Designing a minibinder for a Listeria PadR regulator

A tryptophan stands out on the surface we are looking at, in a hydrophobic patch with methionine, phenylalanine and leucine for company. It belongs to our target, a PadR family transcriptional regulator from Listeria grayi.

Here is the target: MAIVSQFKKGTLELCCLHLIHEKDCYGYELAQQVSTYIKVGEGVIYPILRRLVSDGWCTTYLQDSSEGPSRKYYQITAAGEQHLQVLTKEWQQFTQQMEELLTGGKSE

And here is the starting binder, 86 residues with three helices: SRKKRIKEAARFFLKMLESFLREEEDEEDDEEFREEKELFLRNGEGRRLENFPDSGVRLLKSMADFFERMKRKIERLLEELEEEES

Here is the predicted structure of the unmutated complex.
Amino acid sequence: MAIVSQFKKGTLELCCLHLIHEKDCYGYELAQQVSTYIKVGEGVIYPILRRLVSDGWCTTYLQDSSEGPSRKYYQITAAGEQHLQVLTKEWQQFTQQMEELLTGGKSE
Amino acid sequence: SRKKRIKEAARFFLKMLESFLREEEDEEDDEEFREEKELFLRNGEGRRLENFPDSGVRLLKSMADFFERMKRKIERLLEELEEEES
């Protein structure tokens, strides 16, 4: 179902954008951390990161490493910060609806 | 009926939660991820990832735990409503 697929992607988008807002993130490490706790493949995260950039919510830069290849970092934009506020409010509304279901389902 | 509407809403939320919690199996489709993974593994013996912020780890854990708890509560609600009909 399209709505279910969009929910998962939107929730992952929120997670990634929130983490990048906390601190500029090395993309590989971000994907590994999200994959560990949210139970999604690391390869699922990369299209999300690319979308954040193409939509203007993040920019990227390369940081040199003393060993191996340069690392690609993601940095939130001002527009991304505003978008994060929208996603956060939508998340809060979703969780509130579930809690109301659980409370109302027992008392009525 | 009210009971029917509650069951429909519960099934909707359960489907959403299951989609989020379902483990994705096709992890090597993305070319950019595959290329970065290959480079990291080739150079990984002398290289370690930076420490990820504790606040970020707490956020991820909190979301995952919340979804697991909500899934279990909704499953129990559905079981209780179905038992009342039998």

Every structure here is predicted, and every outcome is inferred from those predictions, with nothing measured.

The binder's first and third helices cover the patch around target Phe7, Trp91, Phe94 and Met98. Its second helix lies against target Tyr28 and Tyr46, near the basic Arg50 and Lys72. Edits are always in the binder, and each variant is built on and compared with the baseline, the best design so far.

We begin with p.Lys15Val + p.Asp30Gln + p.Phe52Leu + p.Lys61Leu, and the modelled interface deteriorates sharply. Neutral Gln30 gives up the salt bridge to target Arg50. Leu52 still reaches target Leu19 and Gln33, but misses Cys25, Glu29 and Leu30, which the larger ring covered. Either loss could contribute, and we keep the starting design.

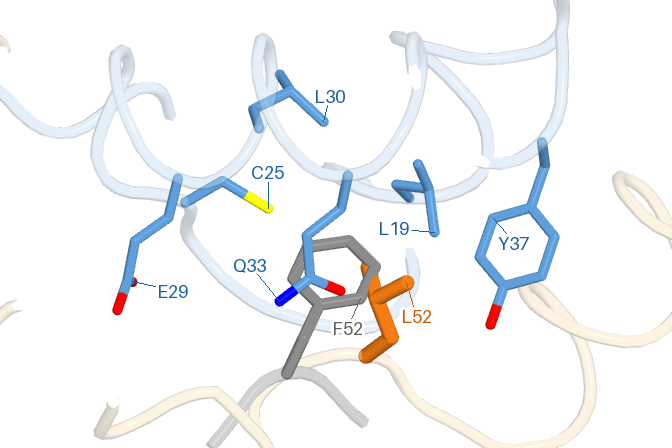
The p.Phe52Leu edit, with the old side chain gray, the new one orange, and target residues including Leu19, Cys25 and Gln33 blue. Here and below, any dashes link polar atoms that lie close in one sampled model; a bond that most other predictions lack is treated as absent in the text.

The combination p.Phe13Arg + p.Glu32Asp + p.Lys37Met + p.Leu60Pro is predicted to destabilize the complex greatly. The binder cannot be placed reliably, so we have only the old contacts to reason from. Arginine brings charge to where Phe13 met target Phe94, Met98 and Leu101, and proline may disrupt the third helix where Leu60 rested against target Cys15, Leu19 and Tyr37.

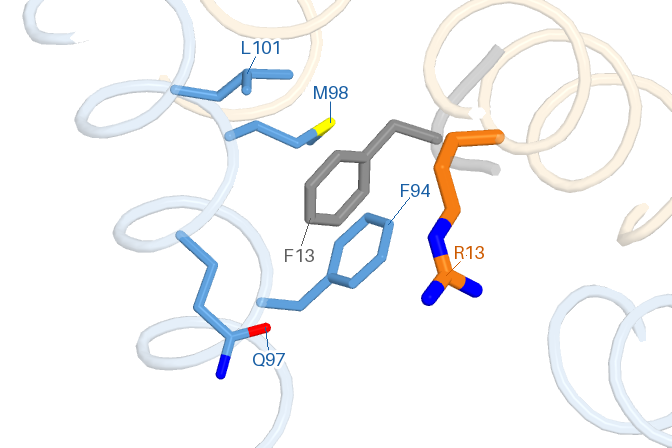
The p.Phe13Arg edit, overlaid on the earlier pose, with target Phe94, Gln97, Met98 and Leu101.

With p.Leu17Ala + p.Phe33Gly + p.Phe66Met + p.Leu77Tyr, the modelled interface deteriorates. Ala17 no longer reaches target Met98, Gly33 only grazes target Tyr46, and Tyr77 loses target Leu101. Met66 keeps target Thr95 but lets go of Trp91 and Met98. Thinner packing across all three helices is the likely cause.

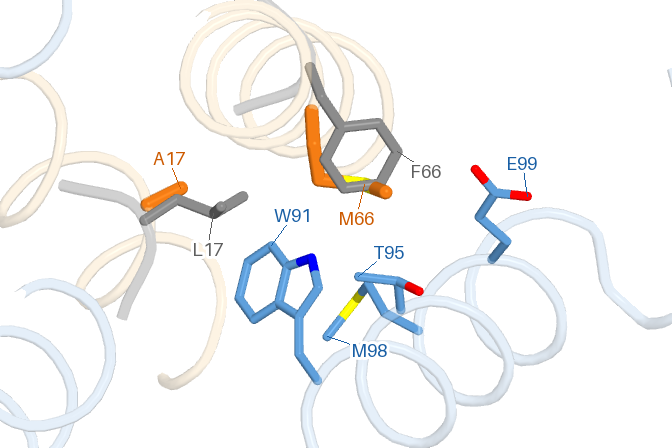
The p.Phe66Met + p.Leu17Ala edits beside target Trp91, Thr95, Met98 and Glu99.

Next, p.Ile6Leu + p.Phe40Arg + p.Glu50Lys + p.Pro53Ile leaves the modelled interface about the same. Arg40 stays against target Tyr28 and hydrogen bonds to the backbone of Ser70, but sits near the like charge of target Arg71. Lys50 loses a hydrogen bond to target Tyr73. Gains and losses may cancel, and the baseline stands.

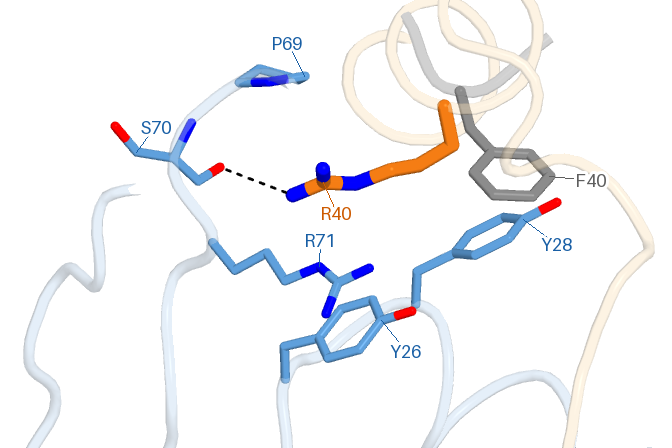
The p.Phe40Arg edit with target Tyr28, Ser70 and Arg71.

Now take p.Asp26Gly + p.Glu27Asp + p.Glu36Asp + p.Lys37Arg, which is predicted to stabilize the complex. The shorter Asp36 keeps the hydrogen bond to target Tyr46 and now also lies against Tyr26 and Tyr28. Arg37 retains target Tyr28, while Gly26 and Asp27 only brush the surface. A closer fit among the tyrosines is plausible, though no edit is isolated. All four enter the baseline.

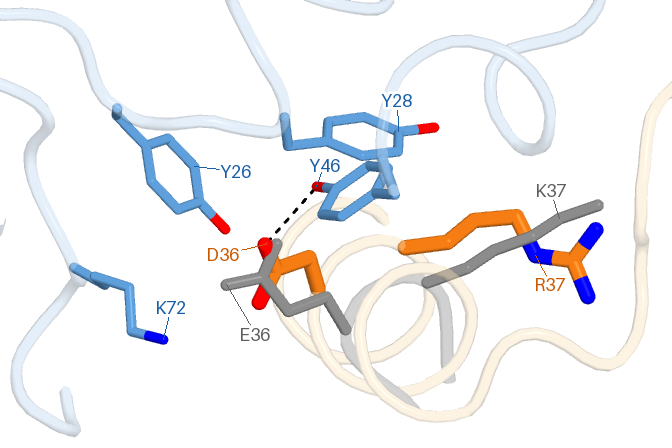
The p.Glu36Asp + p.Lys37Arg edits among target Tyr26, Tyr28, Tyr46 and Lys72.

On adding p.Phe33Leu + p.Leu59Met, the modelled interface improves. Leu33 meets target Tyr28, Glu42 and Tyr46, just as the ring did. The longer, flexible Met59 keeps target His18 and extends to Cys15, which may help, as may a new backbone hydrogen bond between binder Asp27 and target Gly43. We carry both edits forward.

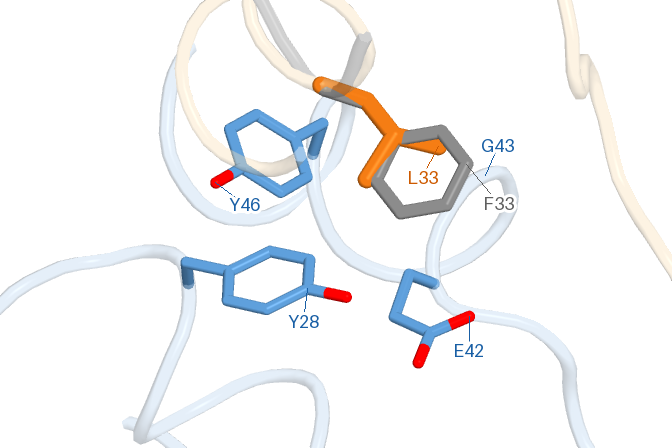
The p.Phe33Leu edit beside target Tyr28, Glu42, Gly43 and Tyr46.

The pair p.Asn43Ser + p.Phe52Glu makes little predicted difference and is not kept. Ser43 gains a hydrogen bond to target Arg71, while Glu52 abandons the ring's packing against target Leu19, Cys25, Leu30 and Gln33. A new salt bridge from binder Asp54 to target Lys23 may compensate, but the contacts do not fully explain this tolerance.

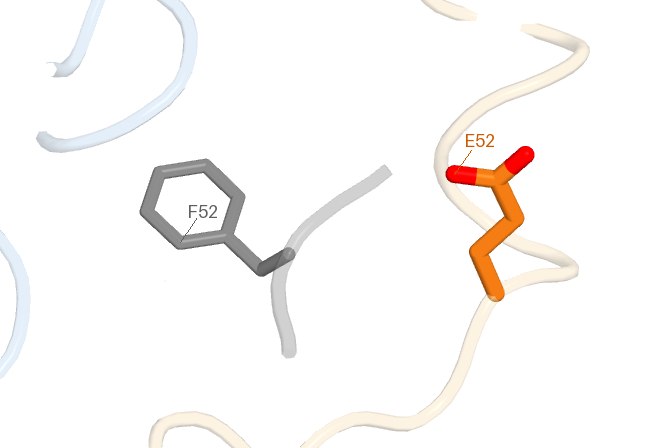
The p.Phe52Glu edit, with the old binder overlaid on the new pose and no target residue near enough to draw.

With p.Lys15Glu + p.Met16Ile + p.Leu39Ile + p.Met70Tyr, the modelled interface improves. Branched Ile16 adds target Val4 to its contacts with Phe7 and Phe94. Tyr70 keeps target Met98 and Leu102 and hydrogen bonds to Glu99, so a ring with a polar tip seems to suit this edge of the patch. Binder positions 15 and 39 keep their partners. We cannot divide the credit, and all four join the baseline.

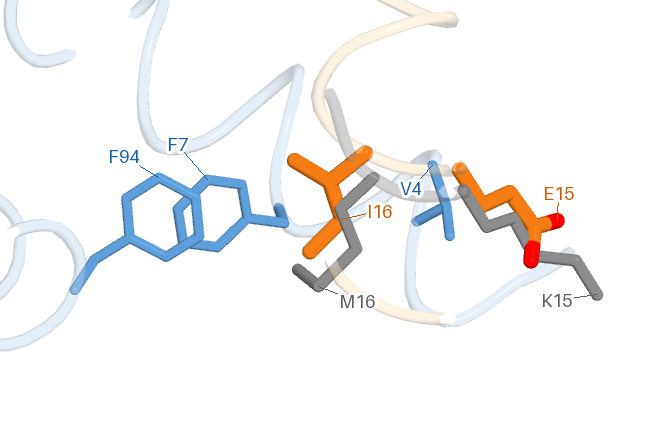
The p.Met16Ile + p.Lys15Glu edits with target Val4, Phe7 and Phe94.

After p.Ile6Leu + p.Phe12Leu + p.Glu15Ile + p.Arg37Val, predicted stability is essentially unchanged, so the baseline stays. Leu6 holds target Leu101 but loses Gly105, and Leu12 loses target Ile3. Ile15 and Val37 still meet target Val4 and Tyr28, respectively, suggesting that neither position depends on a charge.

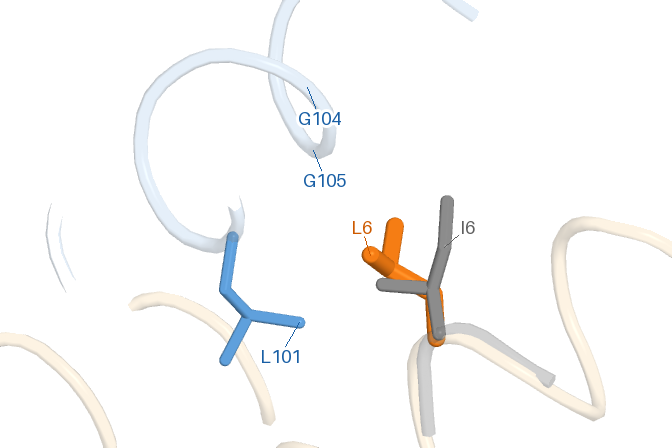
The p.Ile6Leu edit near target Leu101, Gly104 and Gly105.

Under p.Leu33Phe + p.Asn43Ser, the modelled interface holds level, and neither edit is adopted. The restored Phe33 has the same partners as leucine, and Ser43 again bonds to target Arg71. This hints that Met59 mattered more than Leu33 earlier, although the serine clouds the comparison.

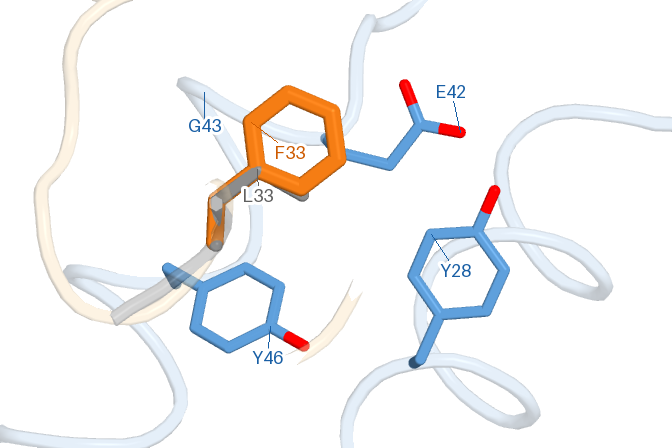
The p.Leu33Phe edit beside target Tyr28, Glu42, Gly43 and Tyr46.

The variant p.Glu24Pro + p.Leu33Ala + p.Arg48Asp + p.Tyr70His is predicted to destabilize the complex. Binder Glu24 made a salt bridge to target Lys8 and backbone hydrogen bonds with Lys39 and Gly41. Proline, with neither a charge nor an amide hydrogen, loses them all. Ala33 also drops target Tyr28 and His70 drops target Leu102, so the cost may be shared.

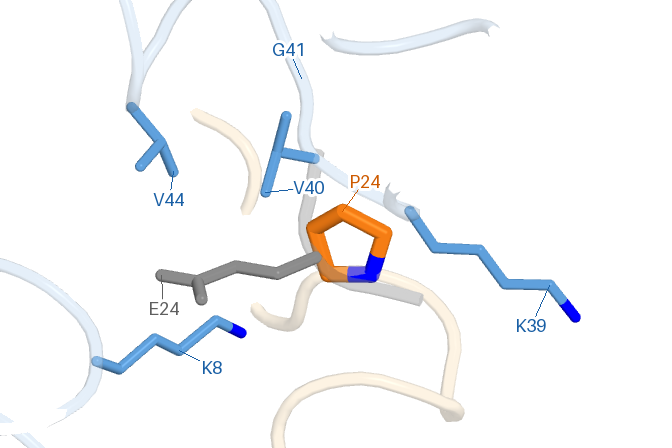
The p.Glu24Pro edit with target Lys8, Lys39, Val40 and Gly41.

When we look at p.Arg37Ile + p.Lys61Leu + p.Phe66His + p.Phe67Tyr, the modelled interface deteriorates severely. No trustworthy arrangement of the complex emerges. In the baseline, both phenylalanines touch target Trp91, and binder Phe66 also covers target Phe94, Thr95 and Met98. More polar rings are probably costly to bury here, though the other edits may contribute.

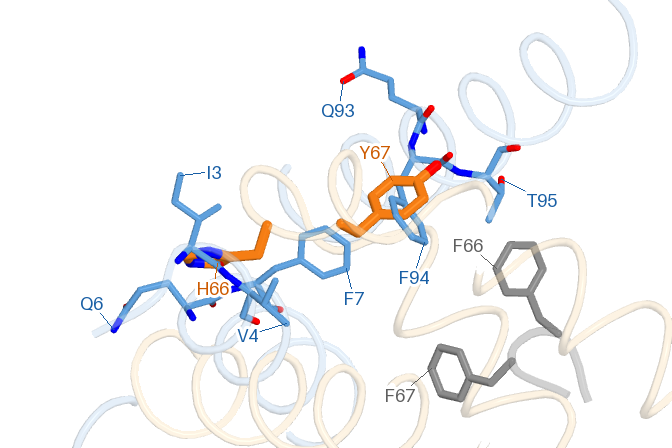
The p.Phe66His + p.Phe67Tyr edits, overlaid on the earlier pose, with target Phe7, Phe94 and Thr95.

Together, p.Asp27Tyr + p.Asn43Glu are predicted to destabilize the complex. Tyr27 remains marginal, but Glu43, where asparagine hardly reached the target, hydrogen bonds to target Tyr46 and the backbone of Gly27, Tyr28 and Lys72. Meanwhile, binder Asp30 and Glu32 lose their salt bridges to target Arg50 and Lys72, respectively. The new network may cost more in rearrangement than it returns.

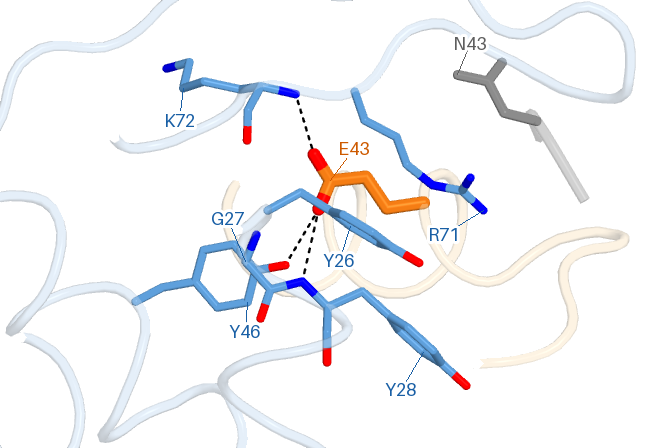
The p.Asn43Glu edit, with the old binder overlaid on the new pose, among target Gly27, Tyr28, Tyr46 and Lys72.

For p.Phe13Pro + p.Glu32Ser, the modelled interface is much as before, and the baseline remains. Pro13 keeps target Met98 but loses Phe94, Gln97 and Leu101, and Ser32 forfeits the salt bridges to target Arg50 and Lys72. Binder Ser19 gains a hydrogen bond to target Lys8, yet that hardly explains why these losses, and a proline in a helix, are tolerated.

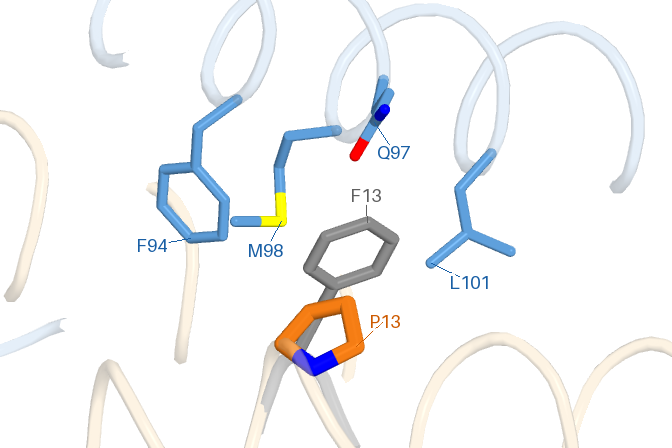
The p.Phe13Pro edit facing target Phe94, Gln97, Met98 and Leu101.

The set p.Phe13Arg + p.Phe20Tyr + p.Leu21Ile + p.Glu32Arg is predicted to destabilize the complex strongly. Tyr20 adds a hydrogen bond to target Thr11, but Arg13 retains only target Met98, and Arg32 trades its salt bridges for a like charge beside target Lys72. Since proline and serine shed similar contacts with little effect, misplaced positive charge is the likelier problem.

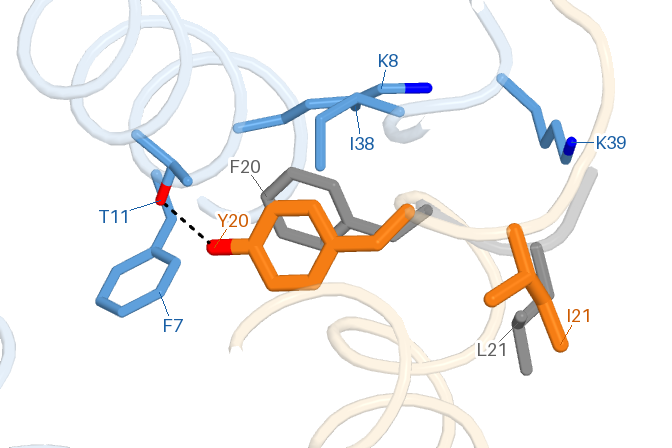
The p.Phe20Tyr + p.Leu21Ile edits near target Phe7, Lys8, Thr11 and Lys39.

With p.Phe52Arg + p.Leu60Tyr, the modelled interface deteriorates by a wide margin. Arg52 loses the ring's packing and approaches the positive target Lys23. Bulkier Tyr60 bonds to the backbone of target Val34 but loses Cys15. Glutamate at binder position 52 was tolerated without that packing, so repulsion or the tyrosine's bulk may matter more.

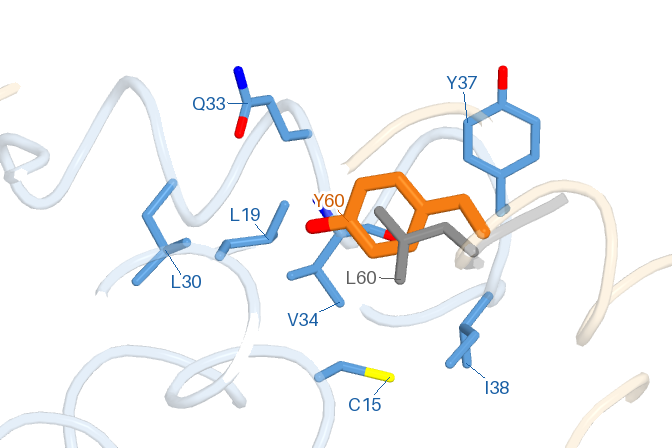
The p.Leu60Tyr edit among target Cys15, Leu19, Val34 and Tyr37.

Then p.Phe13Leu + p.Glu15Phe + p.Ile16Val + p.Asn43Glu is predicted to destabilize the complex greatly. Leu13 touches only target Met98, and the smaller Val16 keeps target Phe7 but loses Val4 and Phe94. Phe15 stays on target Val4, and Glu43 rebuilds the network we saw before. That rearrangement, combined with a looser first helix, may account for the result.

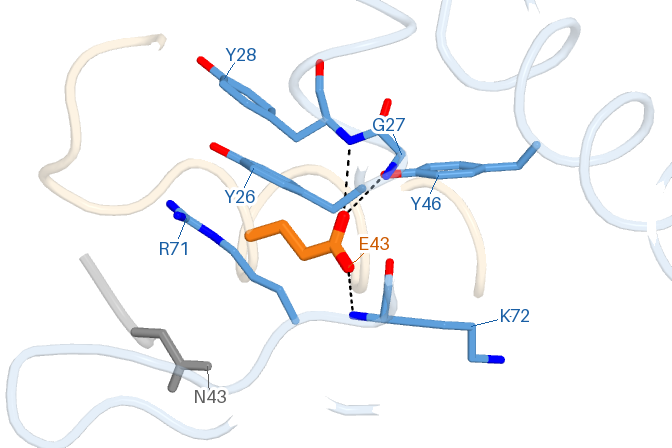
The p.Asn43Glu edit, with the old binder overlaid on the new pose, beside target Tyr26, Tyr46 and Arg71.

The best design overall therefore carries p.Lys15Glu + p.Met16Ile + p.Asp26Gly + p.Glu27Asp + p.Phe33Leu + p.Glu36Asp + p.Lys37Arg + p.Leu39Ile + p.Leu59Met + p.Met70Tyr. Its interface is predicted with confidence, and is far better in the model than the one we started with.

Here is its sequence: SRKKRIKEAARFFLEILESFLREEEGDEDDEELREDREIFLRNGEGRRLENFPDSGVRMLKSMADFFERYKRKIERLLEELEEEES

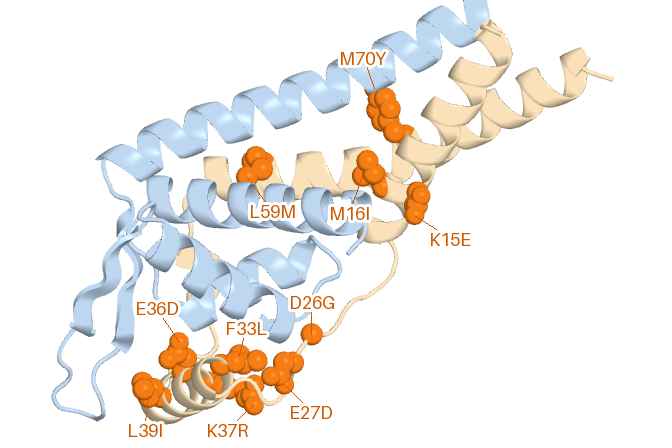
The whole final complex, with the target pale blue, the binder pale orange and side chains that differ from the start as orange spheres.

So what does this target want? Because edits always came in groups, each preference is an inference. The predictions favor hydrophobic cover over target Phe7, Trp91, Phe94 and Met98, supplied by binder Phe13, Ile16, Leu17, Phe20, Phe66 and Phe67, with Tyr70 bonding to target Glu99 at the edge. Over target Cys15, His18, Leu19 and Tyr37, they favor the nonpolar binder pair Met59 and Leu60. Binder Phe13 and Phe52 both pack widely, though each can be replaced in one combination at little predicted cost.

On the polar side, the predictions favor binder Glu24 beside target Lys8, a short Asp36 and a leucine or phenylalanine at position 33 among the target's tyrosines, and acids facing target Arg50 and Lys72, although serine is tolerated at binder position 32. They argue against arginine at binder positions 13, 32 and 52, proline at 24 and 60, tyrosine at 60, and polar rings against the target's tryptophan. They also disfavor both variants with glutamate at binder position 43, despite all the hydrogen bonds it adds.